The surface this nanobody covers is made of helices and an adjoining stretch near the start of the target chain, with hydrophobic side chains lying among charged ones. The target is a Transposase InsH N-terminal domain-containing protein from Eubacteriales.

Target sequence: MYSIDNQLKIEDFIFPYGELNQNNRWVKLTKIIPWNKFEARYAQKFINNGRPLKPFRIVLGSLIIKQKLNYSDRDTVEAIAENPYLQYFIGLKEFQH

Starting nanobody: QVQLAESGGGLVQAGGSLRLSCAASGRGGKLISMGWFRQAPGKERDFVAGIRVATGSTYYADSVKGRFTITRDNYKNTLYLQMDSLKPEDTAVYYCKGLAISVSSPSLYNVWGQGTLVTVSS

Predicted starting complex, target first:
Amino acid sequence: MYSIDNQLKIEDFIFPYGELNQNNRWVKLTKIIPWNKFEARYAQKFINNGRPLKPFRIVLGSLIIKQKLNYSDRDTVEAIAENPYLQYFIGLKEFQH
Amino acid sequence: QVQLAESGGGLVQAGGSLRLSCAASGRGGKLISMGWFRQAPGKERDFVAGIRVATGSTYYADSVKGRFTITRDNYKNTLYLQMDSLKPEDTAVYYCKGLAISVSSPSLYNVWGQGTLVTVSS
Repeated sequence: MYSIDNQLKIEDFIFPYGELNQNNRWVKLTKIIPWNKFEARYAQKFINNGRPLKPFRIVLGSLIIKQKLNYSDRDTVEAIAENPYLQYFIGLKEFQH
Repeated sequence: QVQLAESGGGLVQAGGSLRLSCAASGRGGKLISMGWFRQAPGKERDFVAGIRVATGSTYYADSVKGRFTITRDNYKNTLYLQMDSLKPEDTAVYYCKGLAISVSSPSLYNVWGQGTLVTVSS
């Protein structure tokens, strides 16, 4: 029996919101995107077969980053890992107890 | 997949010090954050300390502030927890945790070590 607890939850970490420049394009774009509307539509289409779903913000956010920067999947992942603004954009948070 | 392995646990007298290590290995993932958690007998697993890899920012539970120091060596890909002024209340199994992003697709996953026992005697 596989565990559905393996699905990553985006709220596992708290990102230090006040450390980011609010004029950064990714911070501004985060505030404009209607994540809740897209999340509702995504959840309707992908709740099949009992398989765990990846967090929507990560999936859509990564696709947007890839498209805007014209990156490969590999370059997108490396950019996210190196850039706290891209991490913020896909909904990552810093550690919080 | 990224894998984590803890070491450095043991028996120490109150007031003593220990240094825990967590070696990260494996391919196909990049670490975004790492941290230490602990679980005392009969209790839930509690956050101890964490670090964001990209910025080096560190975070501590109130109960360990000023006594514990989290650091990371980028060359060795190893997370450390320096534990000073140890108390019997610090007795627990200490777990290393990482948040990684997969290089094969933009997806995130948690990885845990198997834990290392720290016992602080009076």

Every structure and binding outcome here comes from computation, not measurement. Numbering runs sequentially along each chain, without an antibody scheme. Each trial mutates the best design so far, called the reference, and is compared with it.

What happens when the binder takes Ile32Tyr in CDR1 and Ser57Asn in CDR2? The variant underperforms in silico and is set aside. In the reference, Ile32 rests against target Leu92, while Ser57 has no steady partner. Tyrosine may be too bulky here, but the variant cannot be placed reliably on the target, so contacts cannot settle the cause.

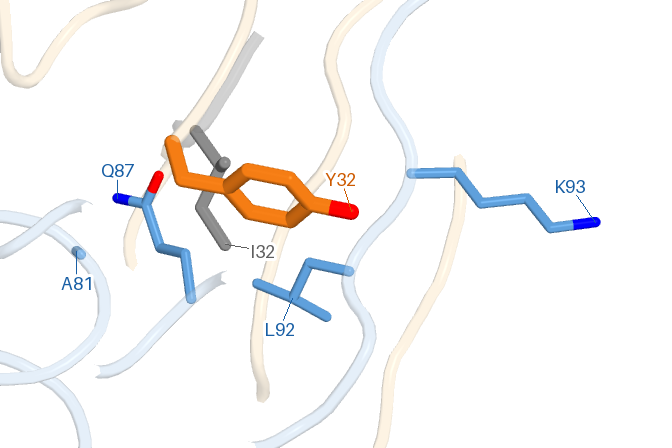
Ile32Tyr near target Gln87 and Leu92, with the old side chain gray, the new one orange and target residues blue. The close-ups each come from a single predicted structure, whose polar contacts are dashed; the text counts only contacts that most of the models share.

How do Ser102Phe and Leu108Ile, both in CDR3, fare? They come out about level with the reference, which stays. Position 102 only grazes target Val77 with either side chain. Ile108 keeps leucine's contacts with target Leu8 and Ile58 and adds Leu92. Elsewhere, binder Arg52 trades a hydrogen bond to target Gln87 for a salt bridge to Glu19, so gains and losses may cancel.

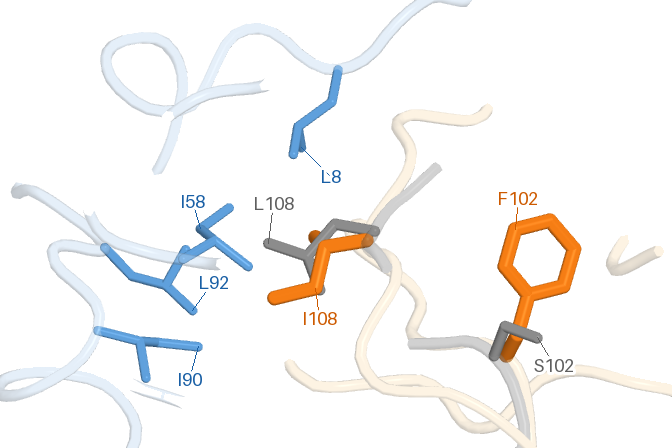
Leu108Ile and Ser102Phe, with target Leu8, Ile58 and Leu92.

What about Gly50Ala in CDR2 with Asn110Ser in CDR3? The prediction is essentially unchanged, and neither is kept. Position 50 has no steady contact either way. Serine gives up asparagine's packing against target Leu8 and its hydrogen bond to Asp12, suggesting that these contribute little in this design.

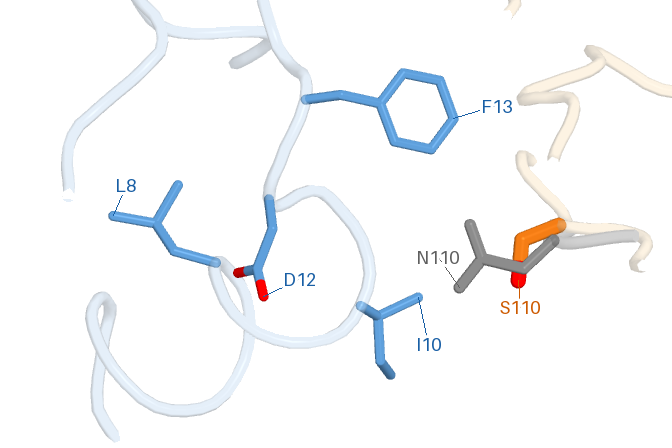
Asn110Ser beside target Leu8 and Asp12.

What follows from Leu99Ser and Pro106Tyr in CDR3? This pair outperforms the reference in silico and is carried forward. Proline touches target Ser62 and Val77; tyrosine also reaches Leu63, Asp73 and Thr76, hydrogen-bonding to Asp73. The binder shifts, bringing its Val103 against target Asp73 and Arg74. Serine loses leucine's contacts with target Leu8 and Phe13, so the ring spanning the helical surface is the likelier benefit, though it is not tested alone.

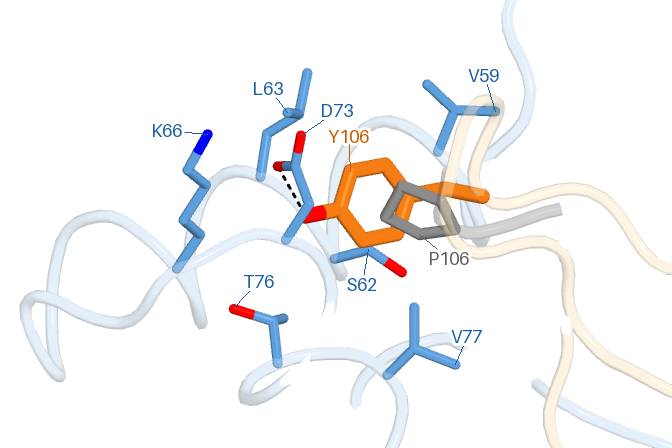
Pro106Tyr among target Ser62, Leu63, Asp73, Thr76 and Val77.

Where do Arg52His in CDR2 and Tyr106Phe lead? To a design that outperforms in silico and becomes the reference. Phenylalanine keeps tyrosine's packing without the hydrogen bond to target Asp73, so the hydroxyl appears dispensable. Arg52 lies against target Phe13 and Phe15, whereas the more compact histidine meets Ile14 and Phe15 and hydrogen-bonds to Gln87. The binder's Arg27 also gains a backbone hydrogen bond to target Arg74. Either mutation could be responsible.

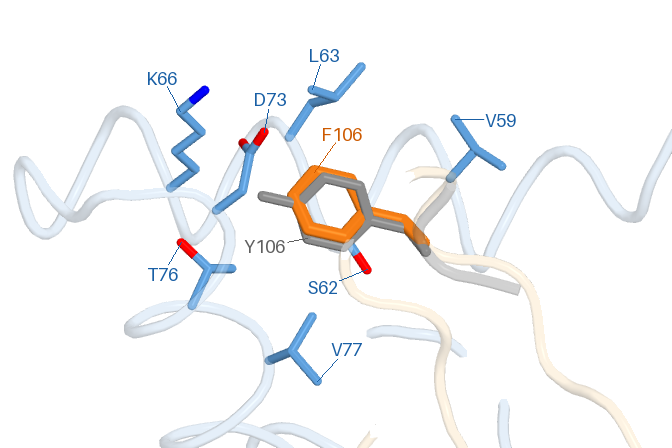
Tyr106Phe with target Leu63, Asp73 and Val77.

How does the binder respond to Ile32Val and Phe106Lys? It underperforms in silico by a wide margin, and both are dropped. Lysine forms a salt bridge with target Asp73 but loses the ring's contacts with Leu63 and Thr76. The shorter Val32 holds target Phe13 and Gln87 while releasing Ala81 and Leu92. A new charge pair apparently cannot make up for the packing lost across these sites.

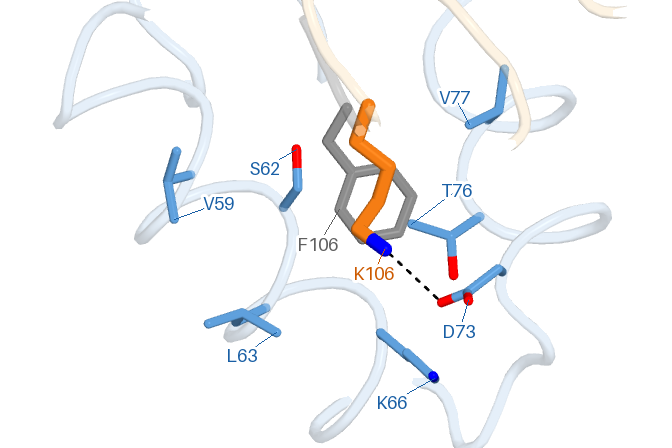
Phe106Lys near target Ser62, Asp73 and Val77.

What do Leu31Tyr in CDR1 and Ser107Asp in CDR3 do? They leave the computed outcome about the same, so the reference stands. Position 31 merely brushes target Ala81 before and after. Aspartate gives the previously unengaged position 107 a salt bridge with target Lys54, but losses elsewhere, including binder Lys30 against target Val77, may offset it.

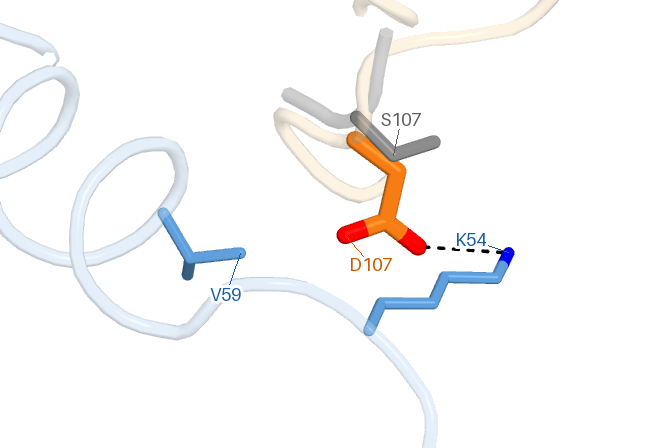
Ser107Asp with target Lys54 and Val59.

And if Phe106Leu comes with Leu108Lys? In silico, the variant underperforms heavily and is discarded. Leu106 retains target Ser62, Leu63 and Asp73 and adds a backbone hydrogen bond to Ser62, but no longer reaches Thr76 or Val77. Lys108 leaves target Leu8, pairs with Asp12 and lies against Ile58 and Leu92. Both the missing ring and a charge among hydrophobic neighbours could be costly.

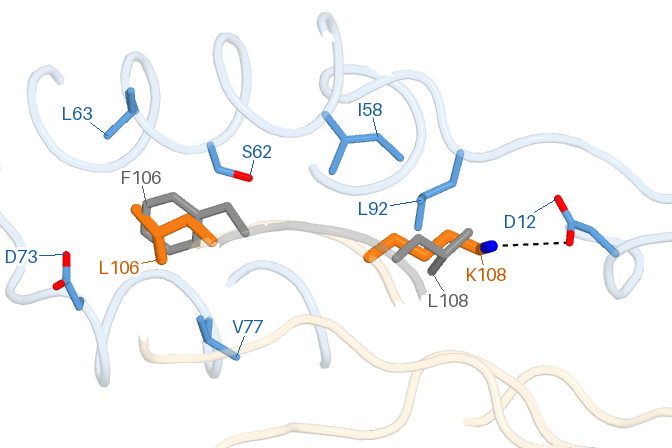
Phe106Leu and Leu108Lys, with target Asp12, Ile58, Ser62 and Val77.

What if Phe106Leu is paired with Ile32Val instead? This design also greatly underperforms the reference in silico. Leu106 again bonds to target Ser62 but now loses Leu63 and Val77, while Val32 keeps Ala81 and loses Phe13, Gln87 and Leu92. Smaller side chains seem to cover these patches less well, although the blame cannot be divided between them.

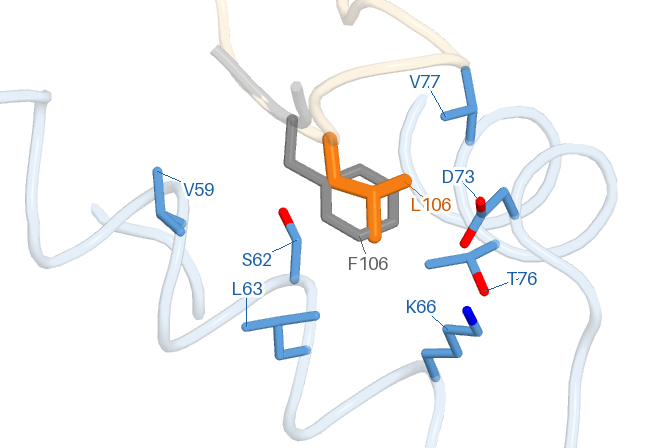
Phe106Leu among target Ser62, Leu63, Thr76 and Val77.

What comes of Ser99Arg and Ser107Gly? The result is roughly a tie, and neither is adopted. Ser99 hydrogen-bonds to the backbone of target Asp12 in the current reference, whereas arginine only skims Glu11, forming no salt bridge despite its acidic neighbours. Position 107 goes from no steady contact to a faint one with target Val59. Neither serine appears essential.

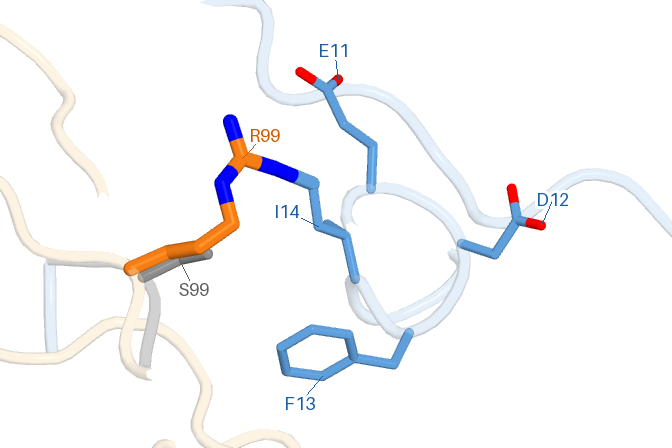
Ser99Arg beside target Glu11, Asp12 and Phe13.

How does CDR2 take Ala54Phe and Tyr59Val? The pair underperforms sharply in silico and is left behind. Phe54 adds target Pro84 to alanine's contact with Glu82. Val59 keeps target Ile14 but loses tyrosine's contact with Phe95, and binder Ile32 comes away from target Leu92. Crowding at 54 or the missing ring at 59 could explain the drop.

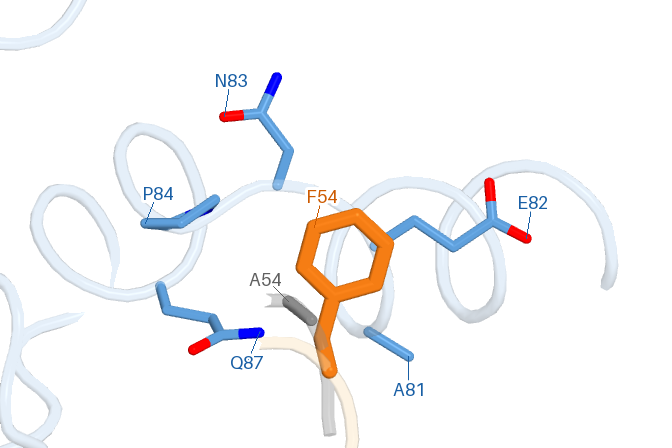
Ala54Phe near target Glu82 and Pro84.

What is the effect of Ser99Leu with Asn110Arg? Together they outperform the reference in silico, and both are kept. Leucine exchanges serine's hydrogen bond for packing against target Leu8, Asp12 and Phe13. Where Asn110 hydrogen-bonds to target Asp12, arginine makes a salt bridge and also bonds to the backbone of Gln7. Binder His52 gains a hydrogen bond to target Tyr17. A hydrophobic side chain beside a positive one plausibly suits this greasy yet acidic stretch.

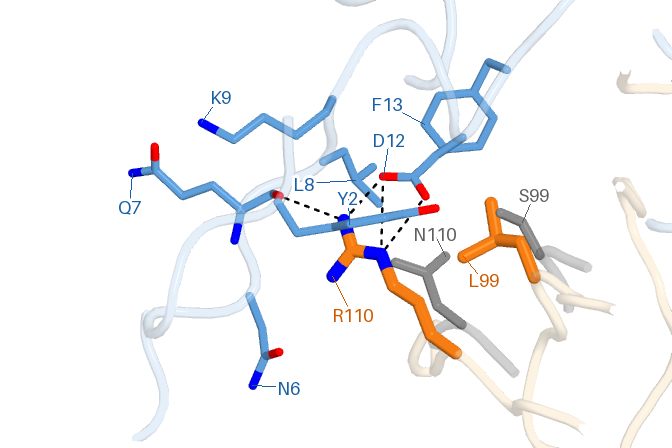
Asn110Arg and Ser99Leu, with target Gln7, Leu8, Asp12 and Phe13.

What should we expect from Ile101Pro and Phe106Met in CDR3? The variant underperforms markedly in silico, leaving the reference in place. Proline keeps target Val77 but loses isoleucine's contact with Ile80, and may constrain the loop. Methionine makes a backbone hydrogen bond to target Ser62, yet misses Leu63 and Val77, which the ring covers. Binder Lys30 also parts from target Val77 and Glu78, suggesting a wider loosening along this helix.

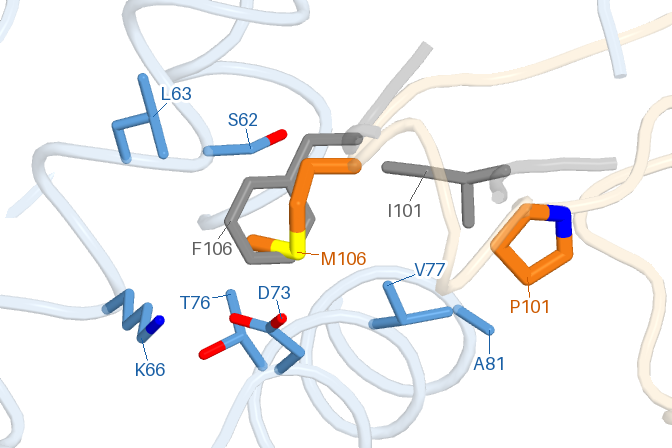
Phe106Met and Ile101Pro, with target Ser62, Leu63 and Val77.

Where do Arg27Lys in CDR1 and Thr55Asp in CDR2 leave the design? It underperforms in silico and goes no further. Lys27 scarcely meets target Arg74, losing the backbone hydrogen bond. Thr55 sits against target Phe15 and Pro84, but aspartate makes no lasting contact, perhaps because a carboxylate prefers water to those nonpolar rings.

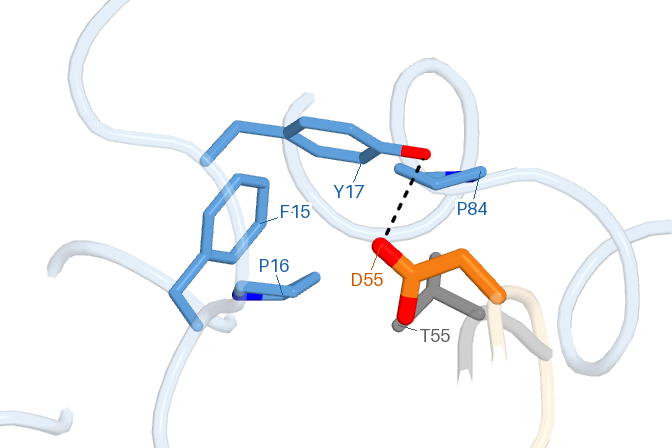
Thr55Asp near target Phe15 and Pro84.

How about Thr55Val with Phe106Ser? These underperform in silico too, and the reference holds. Valine, similar in shape to threonine, preserves the contacts with target Phe15 and Pro84. Ser106 only brushes target Ile58, Ser62 and Val77, so lost ring packing is the likelier cause. The drop is smaller than in the leucine and methionine trials, but their partner mutations differ, which prevents ranking these side chains.

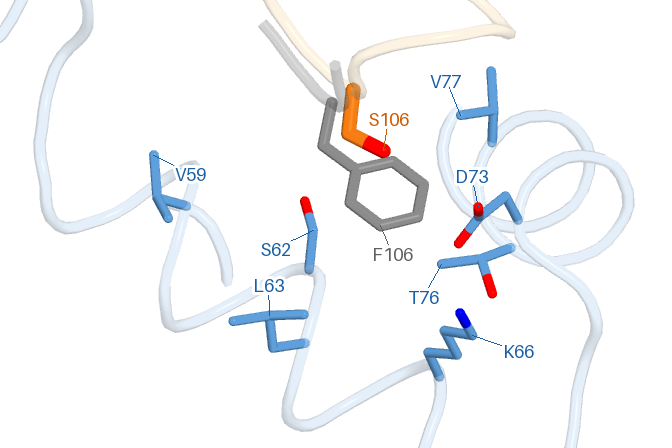
Phe106Ser among target Ser62, Leu63 and Val77.

What do Phe106Pro and Arg110Asp bring? A design that underperforms severely in silico and is not retained. Of the ring's contacts, proline keeps only target Ser62, and the binder shifts position. Asp110 loses arginine's links to target Gln7 and Asp12, and its negative charge may be repelled by the latter.

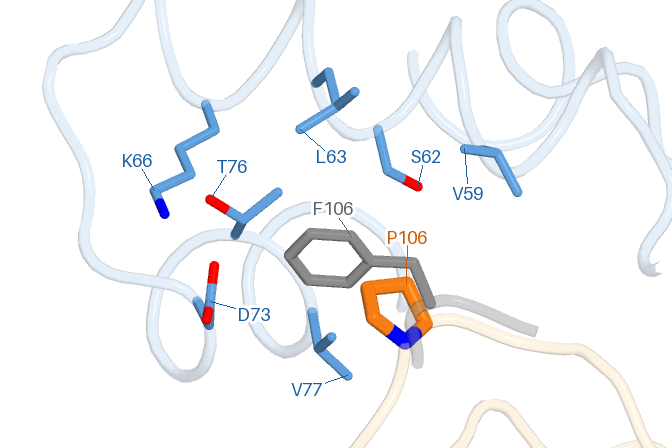
Phe106Pro with target Ser62, Asp73 and Val77.

What happens with Gly50Lys and Leu108Thr? The variant underperforms in silico by a large margin and is rejected. In the reference, Gly50 lightly touches target Ile14, and Leu108 nestles against Leu8, Ile58 and Leu92. Lysine may lack room, and threonine may be too small and polar, but without a dependable model of the bound variant these remain guesses.

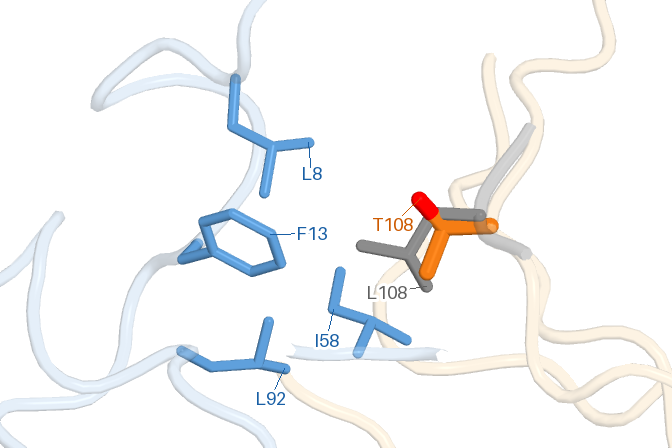
Leu108Thr, overlaid on the reference's pose, with target Leu8, Phe13, Ile58 and Leu92.

The best design overall is the reference produced by Ser99Leu and Asn110Arg. It far outperforms the starting nanobody in silico, and its interface is predicted with confidence. Because position 99 returns to leucine, its net mutations are Arg52His, Pro106Phe and Asn110Arg.

Final sequence: QVQLAESGGGLVQAGGSLRLSCAASGRGGKLISMGWFRQAPGKERDFVAGIHVATGSTYYADSVKGRFTITRDNYKNTLYLQMDSLKPEDTAVYYCKGLAISVSSFSLYRVWGQGTLVTVSS

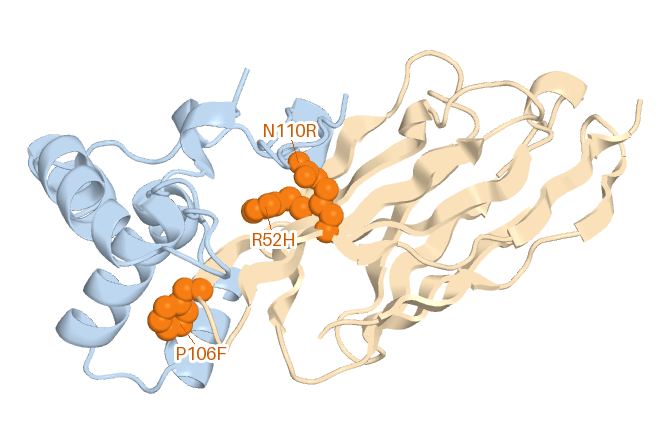
The final complex, with the target pale blue, the binder pale orange and side chains that differ from the start as orange spheres.

So what does this target want from a binder? The predictions favor an aromatic ring at binder position 106, lying across target Ser62, Leu63, Lys66, Asp73, Thr76 and Val77. They favor hydrophobic support from the rest of CDR3: Ile101 against target Val77 and Ile80, Leu99 against Leu8 and Phe13, and leucine or isoleucine at 108 against Leu8, Ile58 and Leu92. The preferred design also sets a positive Arg110 opposite target Asp12, uses His52 to hydrogen-bond with target Tyr17 and Gln87, and keeps Ile32 and an uncharged residue at 55.

The predictions disfavor designs that remove the ring at 106, shrink or enlarge Ile32, put proline at 101, make 108 polar, combine Phe54 with Val59, or introduce lysine at 50 or aspartate at 55 or 110. Binder positions 31, 102 and 107 appear more forgiving. Since the mutations all come in pairs, each preference at a single position remains an inference.